# Editing a nanobody against a STAS/SEC14 domain-containing protein

The target was a STAS/SEC14 domain-containing protein from Cytophagales.

Target sequence: MRQTRSELLYRDTTIAIEFNPADEWIYVNWKGYQNRESVMDGCEKILELMIEHACFRILNDNTNVEGQWSAASRWLAEDWFPRMHEHGLQLFAWVYSSSVLSRLSTDKAVRLADYPDYIKSFDNIEHAKDWLRSRV

Starting nanobody (VHH) sequence: QLQLVESGGGLVQPGGSLRLSCEASGFTVPDNDNGWYRQAPGKQRELVAFIKVSGKTRYADSVKGRFTISRDNAKNTVYLQMNSLRPEDTAIYYCAAVHRSGGSTDLYWGKGTPVTVSS

The two are predicted to dock like this:
């Protein structure tokens, strides 16, 4: 079922990353408590897999994220996102955590990065999917 | 050993056309994913067009319908046909390849070819 089944690309205790062949995006599922180090490690894996699979549309799911990781927000905005953009990132849909502290960390990163045409945050994963599908 | 050499850039009037070429050596074009990126003065490099090993193509929204990426396997060359050029297309255009070797994946860049669209 290759055309409808996601392919697991990477998994550890903090993150799972899959390729969605039907919609041609990389799905990133962050799991549980995150800190600066786990965010940085997971983000470097995302960049690596984006290049390896030549898939430049990313659904970043923070639904199950806990904790405050705002120590990584400036690094995301000033180092990681610029490198993602330079390596071909087209769209990055960011689904918020229900955690207020994690949400604030996301908002800080998005504001500092200032890439409104290709980074957009959502309260609902189905809205994020709709946005990605509308921009094929 | 791996090289990408761009050519075909230059000065063109708005509404004009250019065809950029990227000749590869040290690997084969059809066995790798290839793309064109550009960097305007004072801006970050951005993806313009991409062609996967499968032949599937992708384009930045700003160039869809005007630019076409293609390849010529006999010449080991990737092309970017740029039509209906606009002043905002002014940039240095870079050829890039995603090359897989020995279990690793690397992104290689050419030196760039300048394109100026004078208004």
């Amino acid at each position: 079922m290759r055309q409808t089944r996601s392919e697991l690309l990477y998994r550890d205790t903090t993150i799972a990353i899959e390729f969605n062949p039907a919609d041609e995006w990389i799905y990133v599922n962050w799991k549980g408590y995150q800190n600066r180090e786990s965010v940085m490690d997971g983000c470097e894996k995302i960049l690596e897999l984006m290049i390896e699979h030549a898939c430049f549309r990313i659904l970043n799911d923070n639904t199950n994220v806990e904790g405050q990781w705002s120590a990584a927000s400036r690094w995301l905005a000033e180092d990681w996102f610029p490198r993602m953009h330079e390596h071909g990132l087209q769209l990055f849909a960011w689904v918020y955590s229900s955690s207020v502290l994690s949400r604030l960390s996301t908002d800080k990163a998005v504001r500092l990065a200032d890439y409104p045409d290709y980074i957009k945050s959502f309260d609902n994963i189905e809205h994020a999917k709709d946005w990605l599908r509308s921009r094929v | 050993q791996l090289q990408l050499v761009e050519s075909g850039g230059g000065l063109v009037q708005p509404g004009g056309s250019l065809r950029l070429s990227c000749e590869a050596s040290g690997f084969t074009v059809p066995d790798n994913d290839n793309g064109w990126y550009r960097q305007a003065p004072g801006k970050q490099r951005e993806l313009v067009a991409f062609i996967k090993v499968s032949g599937k193509t992708r384009y930045a929204d700003s160039v869809k319908g005007r630019f076409t990426i293609s390849r010529d396997n006999a010449k080991n060359t990737v092309y970017l046909q740029m039509n209906s050029l606009r002043p905002e297309d002014t940039a240095i255009y870079y050829c890039a390849a995603v090359h897989r070797s020995g279990g690793s994946t690397d992104l290689y860049w050419g030196k760039g070819t300048p394109v100026t669209v004078s208004s």

Every structure and outcome described here came from a model's prediction, not from an experiment.

## CDR1 and CDR2 near the target's Glu52 and Ala54

The first round changed the binder's Phe50 to Pro in CDR2 (numbering is sequential along each chain). This was likely a setback for binding relative to the template, the best design so far, which was then the starting sequence. Neither version could be placed reliably on the target, so contacts offered no explanation. Proline removes an aromatic ring and a backbone hydrogen-bond donor, and either loss could have mattered. Phe50 stayed.

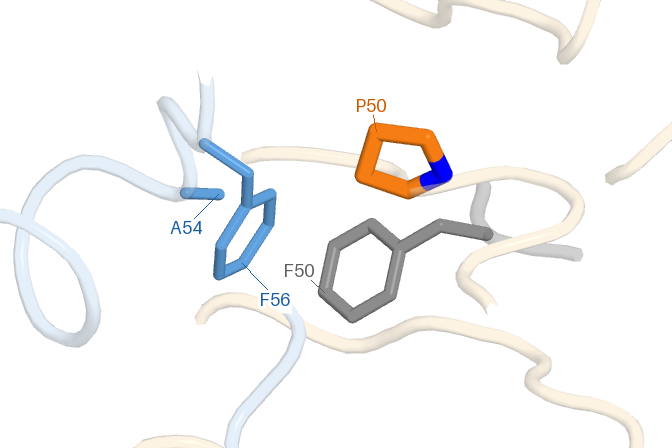
Phe50 to Pro is shown with the old side chain in gray, the new one in orange, and the target's Ala54 and Phe56 in blue. Only one of the repeated predictions is pictured each time, with dashes for its possible hydrogen bonds; some don't hold up in repeat predictions, and the text doesn't count them.

Round 2, Asp33 to Asn in CDR1, led to a predicted affinity gain. The binder now took up a defined position, with Asn33 hydrogen-bonded to the backbone of the target's Glu52, near the end of a helix. Asp and Asn are nearly the same size, but the amide of Asn can donate a hydrogen bond to a backbone carbonyl. Shedding a negative charge beside a glutamate may also have helped. This variant became the template.

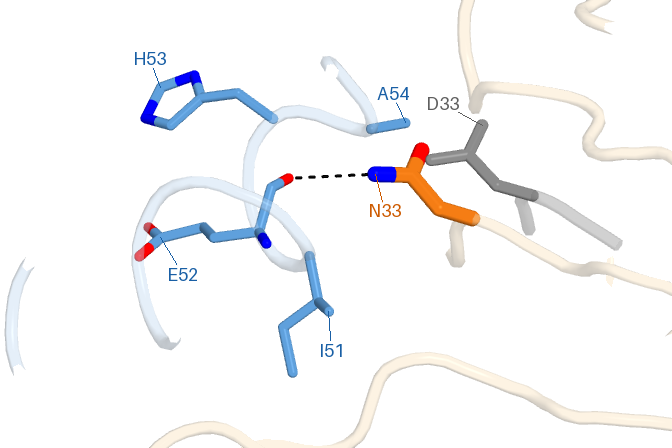
Asp33 to Asn is shown with the target's Ile51, Glu52, His53 and Ala54.

## CDR2 and CDR3 around the acidic helix

Round 3 paired Lys52 to Asn in CDR2 with Thr105 to Lys in CDR3. I'd call the pair a heavy loser in predicted binding. In the template, the binder's Lys52 hydrogen-bonded to the backbone of the target's His53 and rested against Ala54, while Thr105 lay against the target's Ile51 and Glu52. The variant had no reliable placement and was dropped. Shortening one side chain or adding length and charge to the other could have been responsible.

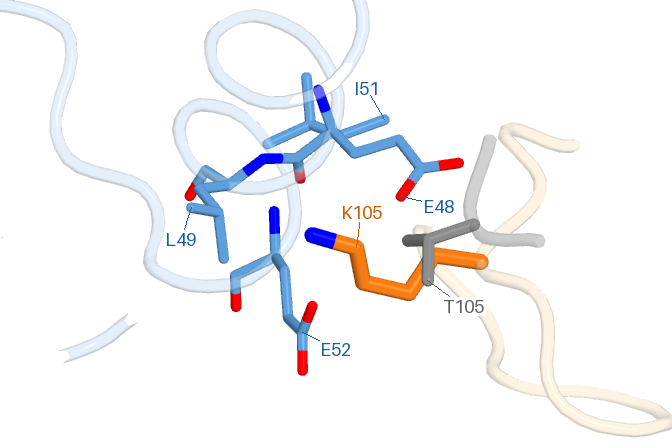
Thr105 to Lys is overlaid on the earlier design's pose, with the target's Glu48, Leu49, Ile51 and Glu52.

Round 4 tried Arg58 to Gln in CDR2 and Thr105 to Asp. Had these edits been made in a real protein, binding would probably have been badly compromised. Arg58 had formed a salt bridge with the target's Glu24, which neutral Gln cannot reproduce, and Asp105 brought a negative charge toward the target's Glu48 and Glu52. Either effect might explain why no convincing complex formed. Neither edit was kept.

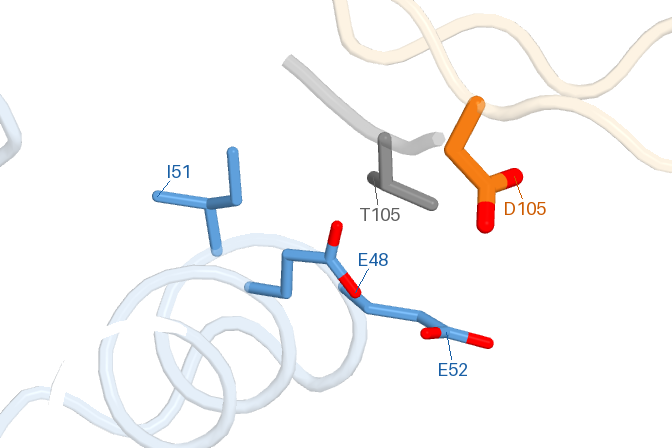
Thr105 to Asp is overlaid on the earlier design's pose, with the target's Glu48, Ile51 and Glu52.

Round 5 assessed Val53 to Thr in CDR2 together with Thr105 to Leu, and predicted binding was stronger than the template's. Binder position 53 had no lasting contact before or after. Where Thr105 had touched the target's Ile51 and Glu52, Leu105 lay against Glu48 and Glu52, a helical turn apart. Glutamate has a hydrocarbon stem beneath its charged tip, which plausibly suited leucine.

Elsewhere, Asn33 added a hydrogen bond to the backbone of the target's Ile51, Arg58 added one to the backbone of its Ala54, and Lys52 settled against its His53. Both edits were carried forward, though their contributions could not be separated.

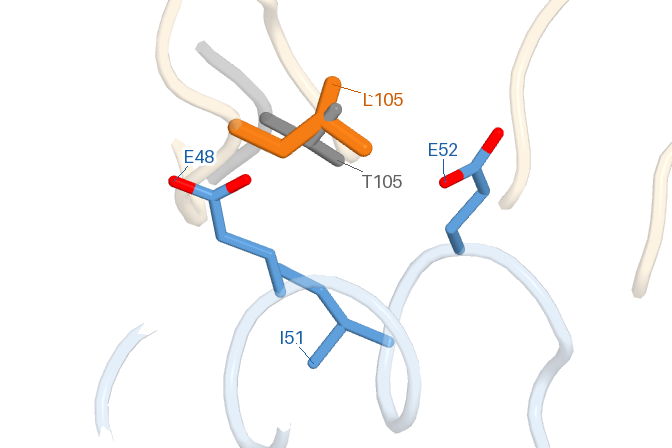
Thr105 to Leu is shown with the target's Glu48, Ile51 and Glu52.

## CDR1 and the patch around the target's Ile51 and Phe56

Round 6 changed Val29 to Ile in CDR1. Set against the template, this variant was predicted to be an equivalent binder. Neither side chain engaged the target steadily, so the extra carbon seemingly had little to act on. A hydrogen bond appeared between the binder's framework Gln44 and the target's His85 without changing the outcome, and the template kept Val29.

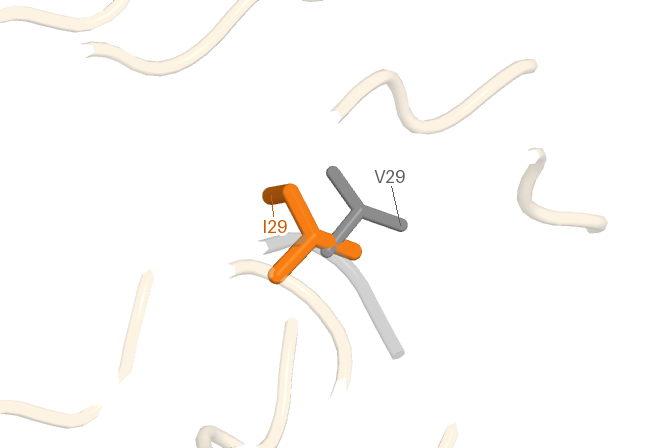
Val29 to Ile is shown with no target residue close enough to draw.

In round 7, Phe50 to Gly with Tyr59 to Val, both in CDR2, was likely a major setback. Phe50 had rested on the target's Ala54 and Phe56, a nonpolar stretch of loop, and the backbone of Tyr59 had hydrogen-bonded to the target's Gln90. The variant lost its defined position and was discarded. Glycine presumably left the patch uncovered, while valine may have disturbed the backbone contact indirectly.

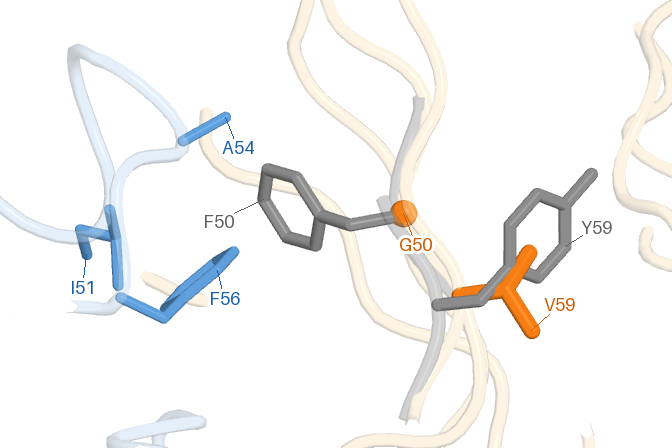
Phe50 to Gly and Tyr59 to Val are overlaid on the earlier design's pose, with the target's Ile51, Ala54 and Phe56.

Round 8, Asn33 to Ile with Leu107 to Ile in CDR3, brought a large predicted affinity loss. Asn33 had hydrogen-bonded to the backbone of the target's Ile51 and Glu52, which a hydrocarbon side chain cannot do. Leu107 had nestled against the target's Ile51 and His87, where isoleucine, branching closer to the backbone, may have fitted less well. No dependable complex emerged, and the template stood.

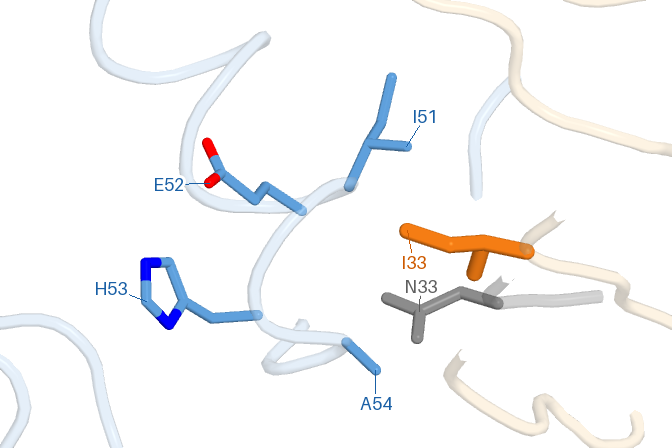
Asn33 to Ile is shown with the target's Ile51, Glu52, His53 and Ala54.

Round 9 combined Phe50 to Lys with Leu107 to Ile. I'd call this a loser by a wide margin in modelled binding. A charged, flexible chain replaced the ring that had covered the target's Ala54 and Phe56, and the variant could not be positioned reliably. Ile107 again appeared only beside another edit, so its own cost remained unknown. Both edits were rejected.

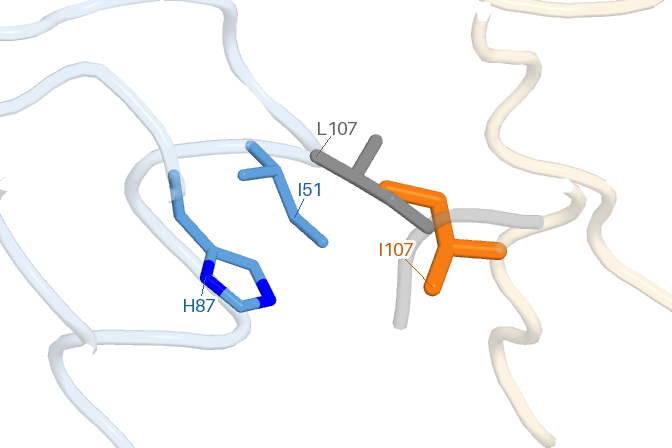
Leu107 to Ile is overlaid on the earlier design's pose, with the target's Ile51 and His87.

Round 10 tried Phe50 to Trp and Lys56 to Gln, both in CDR2. Had they been made, binding would probably have been severely weakened. Trp is aromatic but may have been too bulky for the space against the target's Ala54 and Phe56. Gln56 gave up the charge behind Lys56's salt bridge to the target's Glu24. The variant had no settled placement and was not retained.

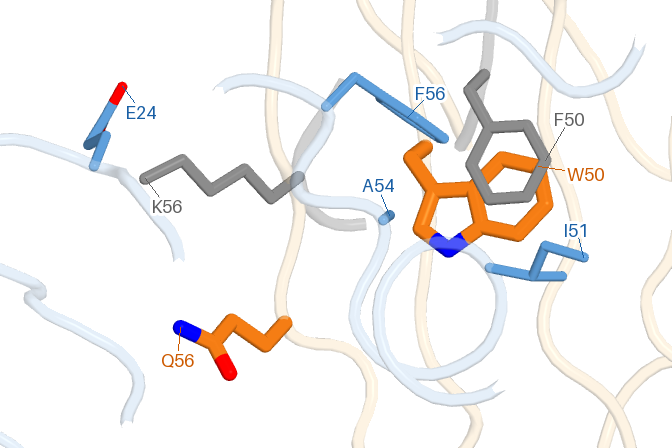
Phe50 to Trp and Lys56 to Gln are shown with the target's Glu24, Ile51, Ala54 and Phe56.

## The loops facing the target's Glu44 to Glu52

Round 11 assessed Lys56 to Leu with Ser104 to Arg in CDR3, and computed binding was stronger than the template's. Ser104 had only grazed the target's Glu48, whereas Arg104 lay along Glu44 and Glu48 and formed salt bridges with both. A long, positive side chain is a natural match for this acidic helix face.

Leu56 lost the salt bridge to the target's Glu24 and made no steady contact in its place. That bridge was therefore dispensable here, which casts suspicion on Trp50 in the previous round without proving it responsible. Leu56 and Arg104 both entered the template.

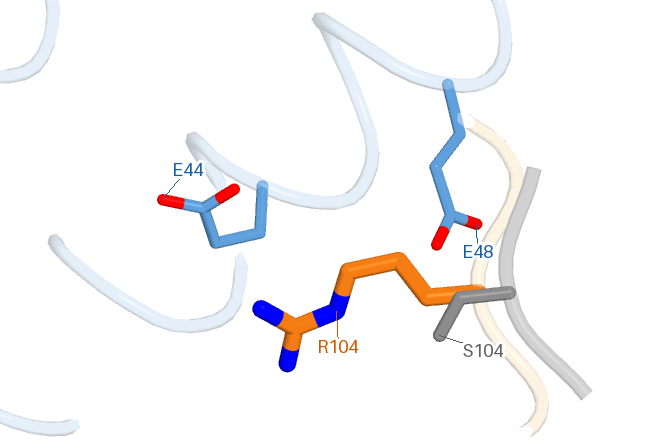
Ser104 to Arg is shown with the target's Glu44 and Glu48.

Round 12 changed Asn33 to Tyr and, in CDR3, Val98 to Trp. Set against the template, the variant was predicted to be a far weaker binder. Both original residues met the target's Ile51: Asn33 bonded to its backbone and that of Glu52, and Val98 leaned against it. Large rings probably crowded this region. No clear binding position survived, and the edits were dropped.

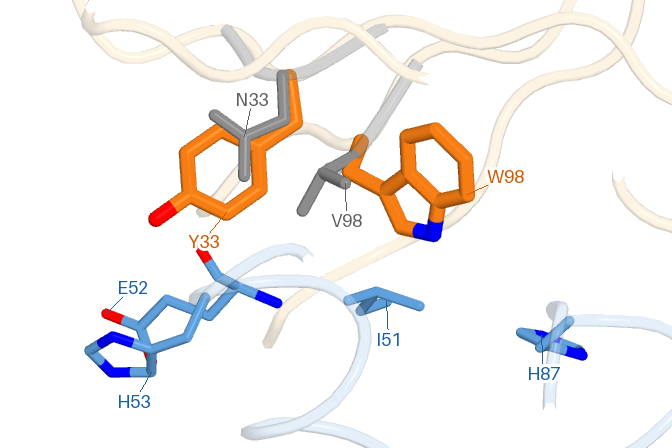
Asn33 to Tyr and Val98 to Trp are overlaid on the earlier design's pose, with the target's Ile51, Glu52, His53 and His87.

In round 13, Val29 to Ile with Asn32 to His, both in CDR1, was likely an improvement. Neither position held a steady target contact before or after, so direct contacts did not explain it, although Phe50 now also reached the target's Ile51. Ile29 alone had been neutral on an earlier template, hinting that His32 or the combination adjusted the loop. Both edits were kept.

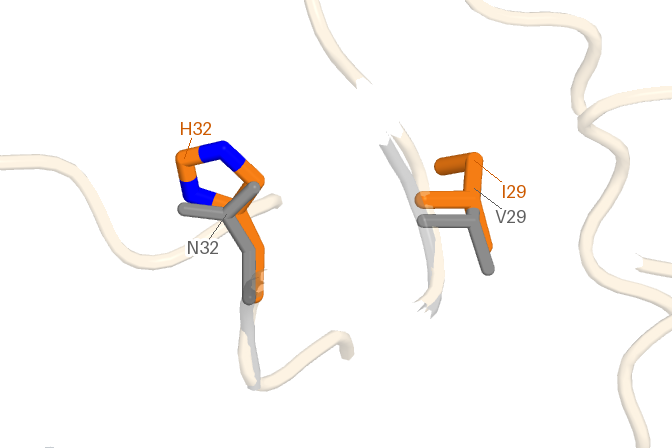
Val29 to Ile and Asn32 to His are shown with no target residue near enough to draw.

Round 14, Asn33 to Ser with Leu105 to Ile, led to a large predicted affinity loss. The shorter Ser33 merely brushed the target's Glu52 and lacked Asn's hydrogen bonds, and the binder shifted. Where Leu105 had lain on the target's Glu48 and Glu52, Ile105 touched Leu47 and Glu48, with its backbone hydrogen-bonded to Glu44 and Arg83.

In this new position, the binder's own Leu47 met the target's Ala54, and Phe50 and Lys52 met the target's Glu52. However, framework Tyr37 lost its hold on the target's His87, and Gln44 lost its bond to the backbone of the target's Pro82. The new contacts apparently did not repay the losses, and the template was unchanged.

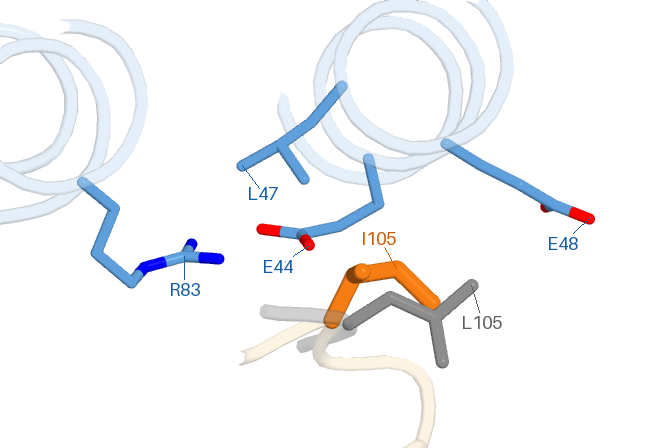
Leu105 to Ile is shown with the old binder overlaid on the new pose, beside the target's Glu44, Leu47, Glu48 and Arg83.

Round 15 paired Asn33 to Asp with Leu105 to Met. I'd call it a decisive loser in expected binding. Like the starting design, which also carried Asp33, the variant had no dependable placement. Given round 2, losing the amide that bonded to the target's backbone was the likelier cause, though flexible Met may also have fitted the target's Glu48 and Glu52 less well than Leu. Neither edit went forward.

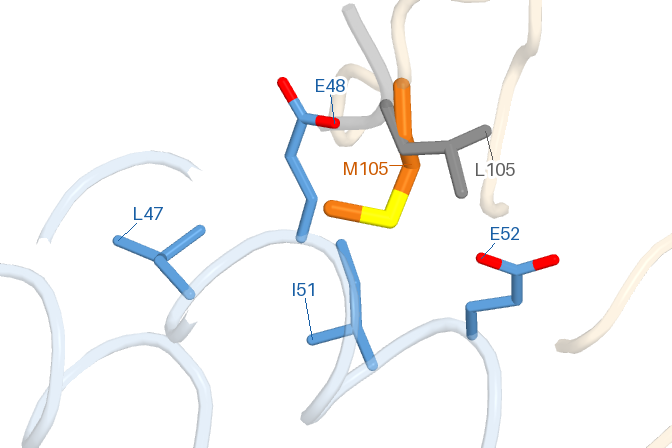
Leu105 to Met is overlaid on the earlier design's pose, with the target's Leu47, Glu48, Ile51 and Glu52.

## Loop positions at the rim

Round 16 tried Ser54 to Asp in CDR2 and Ser101 to Ile in CDR3. Had these been made, binding would probably have improved. Neither position touched the target consistently in either design, but the binder's Arg100 gained a salt bridge to the target's Glu48. A change in loop shape might have positioned that arginine, though neither edit could be credited alone. Both joined the template.

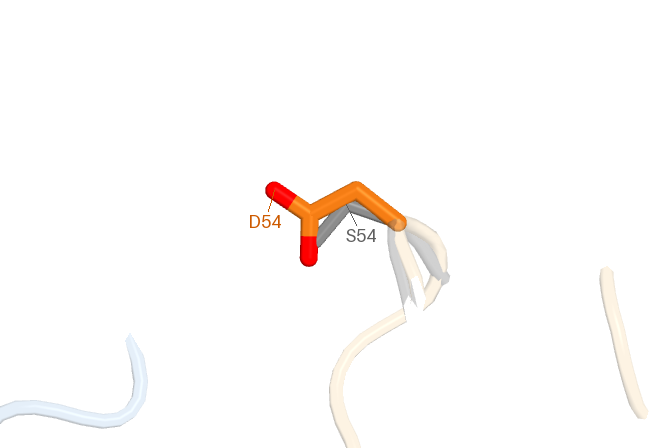
Ser54 to Asp is shown with no target residue close enough to include.

In round 17, Thr28 to Ser in CDR1 was likely a wash. Neither residue had a lasting target contact. Elsewhere, Arg104 stopped resting on the target's Glu44 and came near its like-charged Arg83, with no evident net cost. Thr28 stayed.

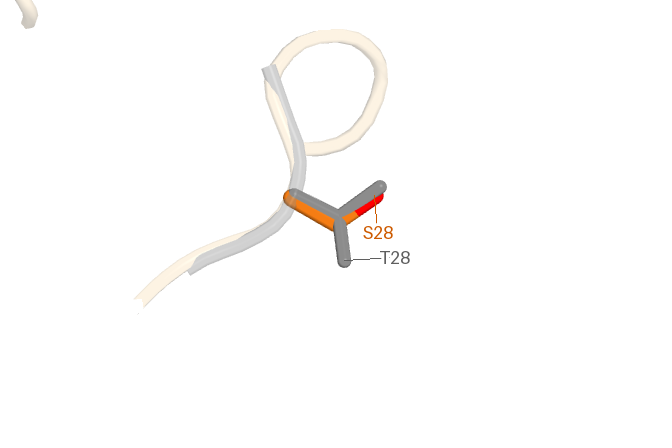
Thr28 to Ser is shown with no target residue near enough to appear.

## The whole interface

The best design was the template from round 16, predicted to bind far better than the start and with a confidently modelled interface. It carried Ile29, His32, Asn33, Thr53, Asp54, Leu56, Ile101, Arg104 and Leu105.

Final sequence: QLQLVESGGGLVQPGGSLRLSCEASGFTIPDHNNGWYRQAPGKQRELVAFIKTDGLTRYADSVKGRFTISRDNAKNTVYLQMNSLRPEDTAIYYCAAVHRIGGRLDLYWGKGTPVTVSS

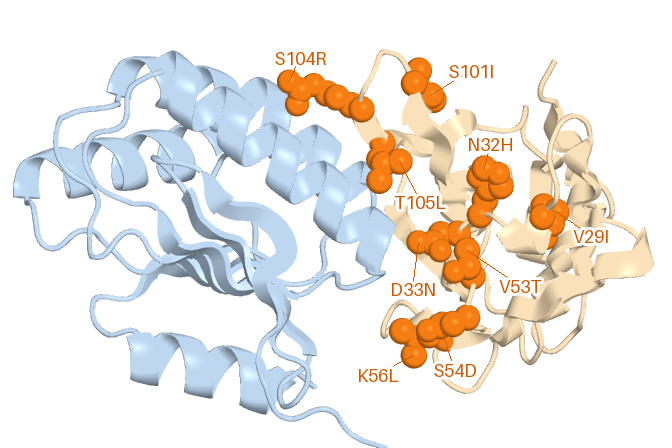
The final complex is shown with the target in pale blue, the binder in pale orange, and side chains that differ from the start as orange spheres.

The predictions favored a compact, neutral hydrogen-bond donor at binder position 33, where Asn met the backbone of the target's Ile51 and Glu52. Nearby they favored a nonpolar core, with Phe50 on the target's Ile51, Ala54 and Phe56, and with Val98 and Leu107 also against Ile51. Along the acidic helix they favored long side chains: Arg100 formed a salt bridge with the target's Glu48, Arg104 lay on its Glu44 and Glu48, and Leu105 on its Glu48 and Glu52. In CDR2, Arg58 paired with the target's Glu24 and bonded to its Ala54 backbone, while Lys52 rested on its His53 and Ala54.

Residues that were never edited completed the interface. The binder's Tyr37 and Asp106 hydrogen-bonded to the target's His87, Gln44 to its Pro82 and His85, and Arg45 formed a salt bridge with its Glu86. Trp109 also lay against that glutamate, and the binder's Leu47 covered the target's Phe56 and Gly88.

The predictions disfavored every tested replacement of Asn33 or Phe50. They also went against variants with a charge, Ile or Met at binder position 105, Trp at 98, Ile at 107, or the loss of Lys52 or Arg58, although each of those cautions rested on paired edits.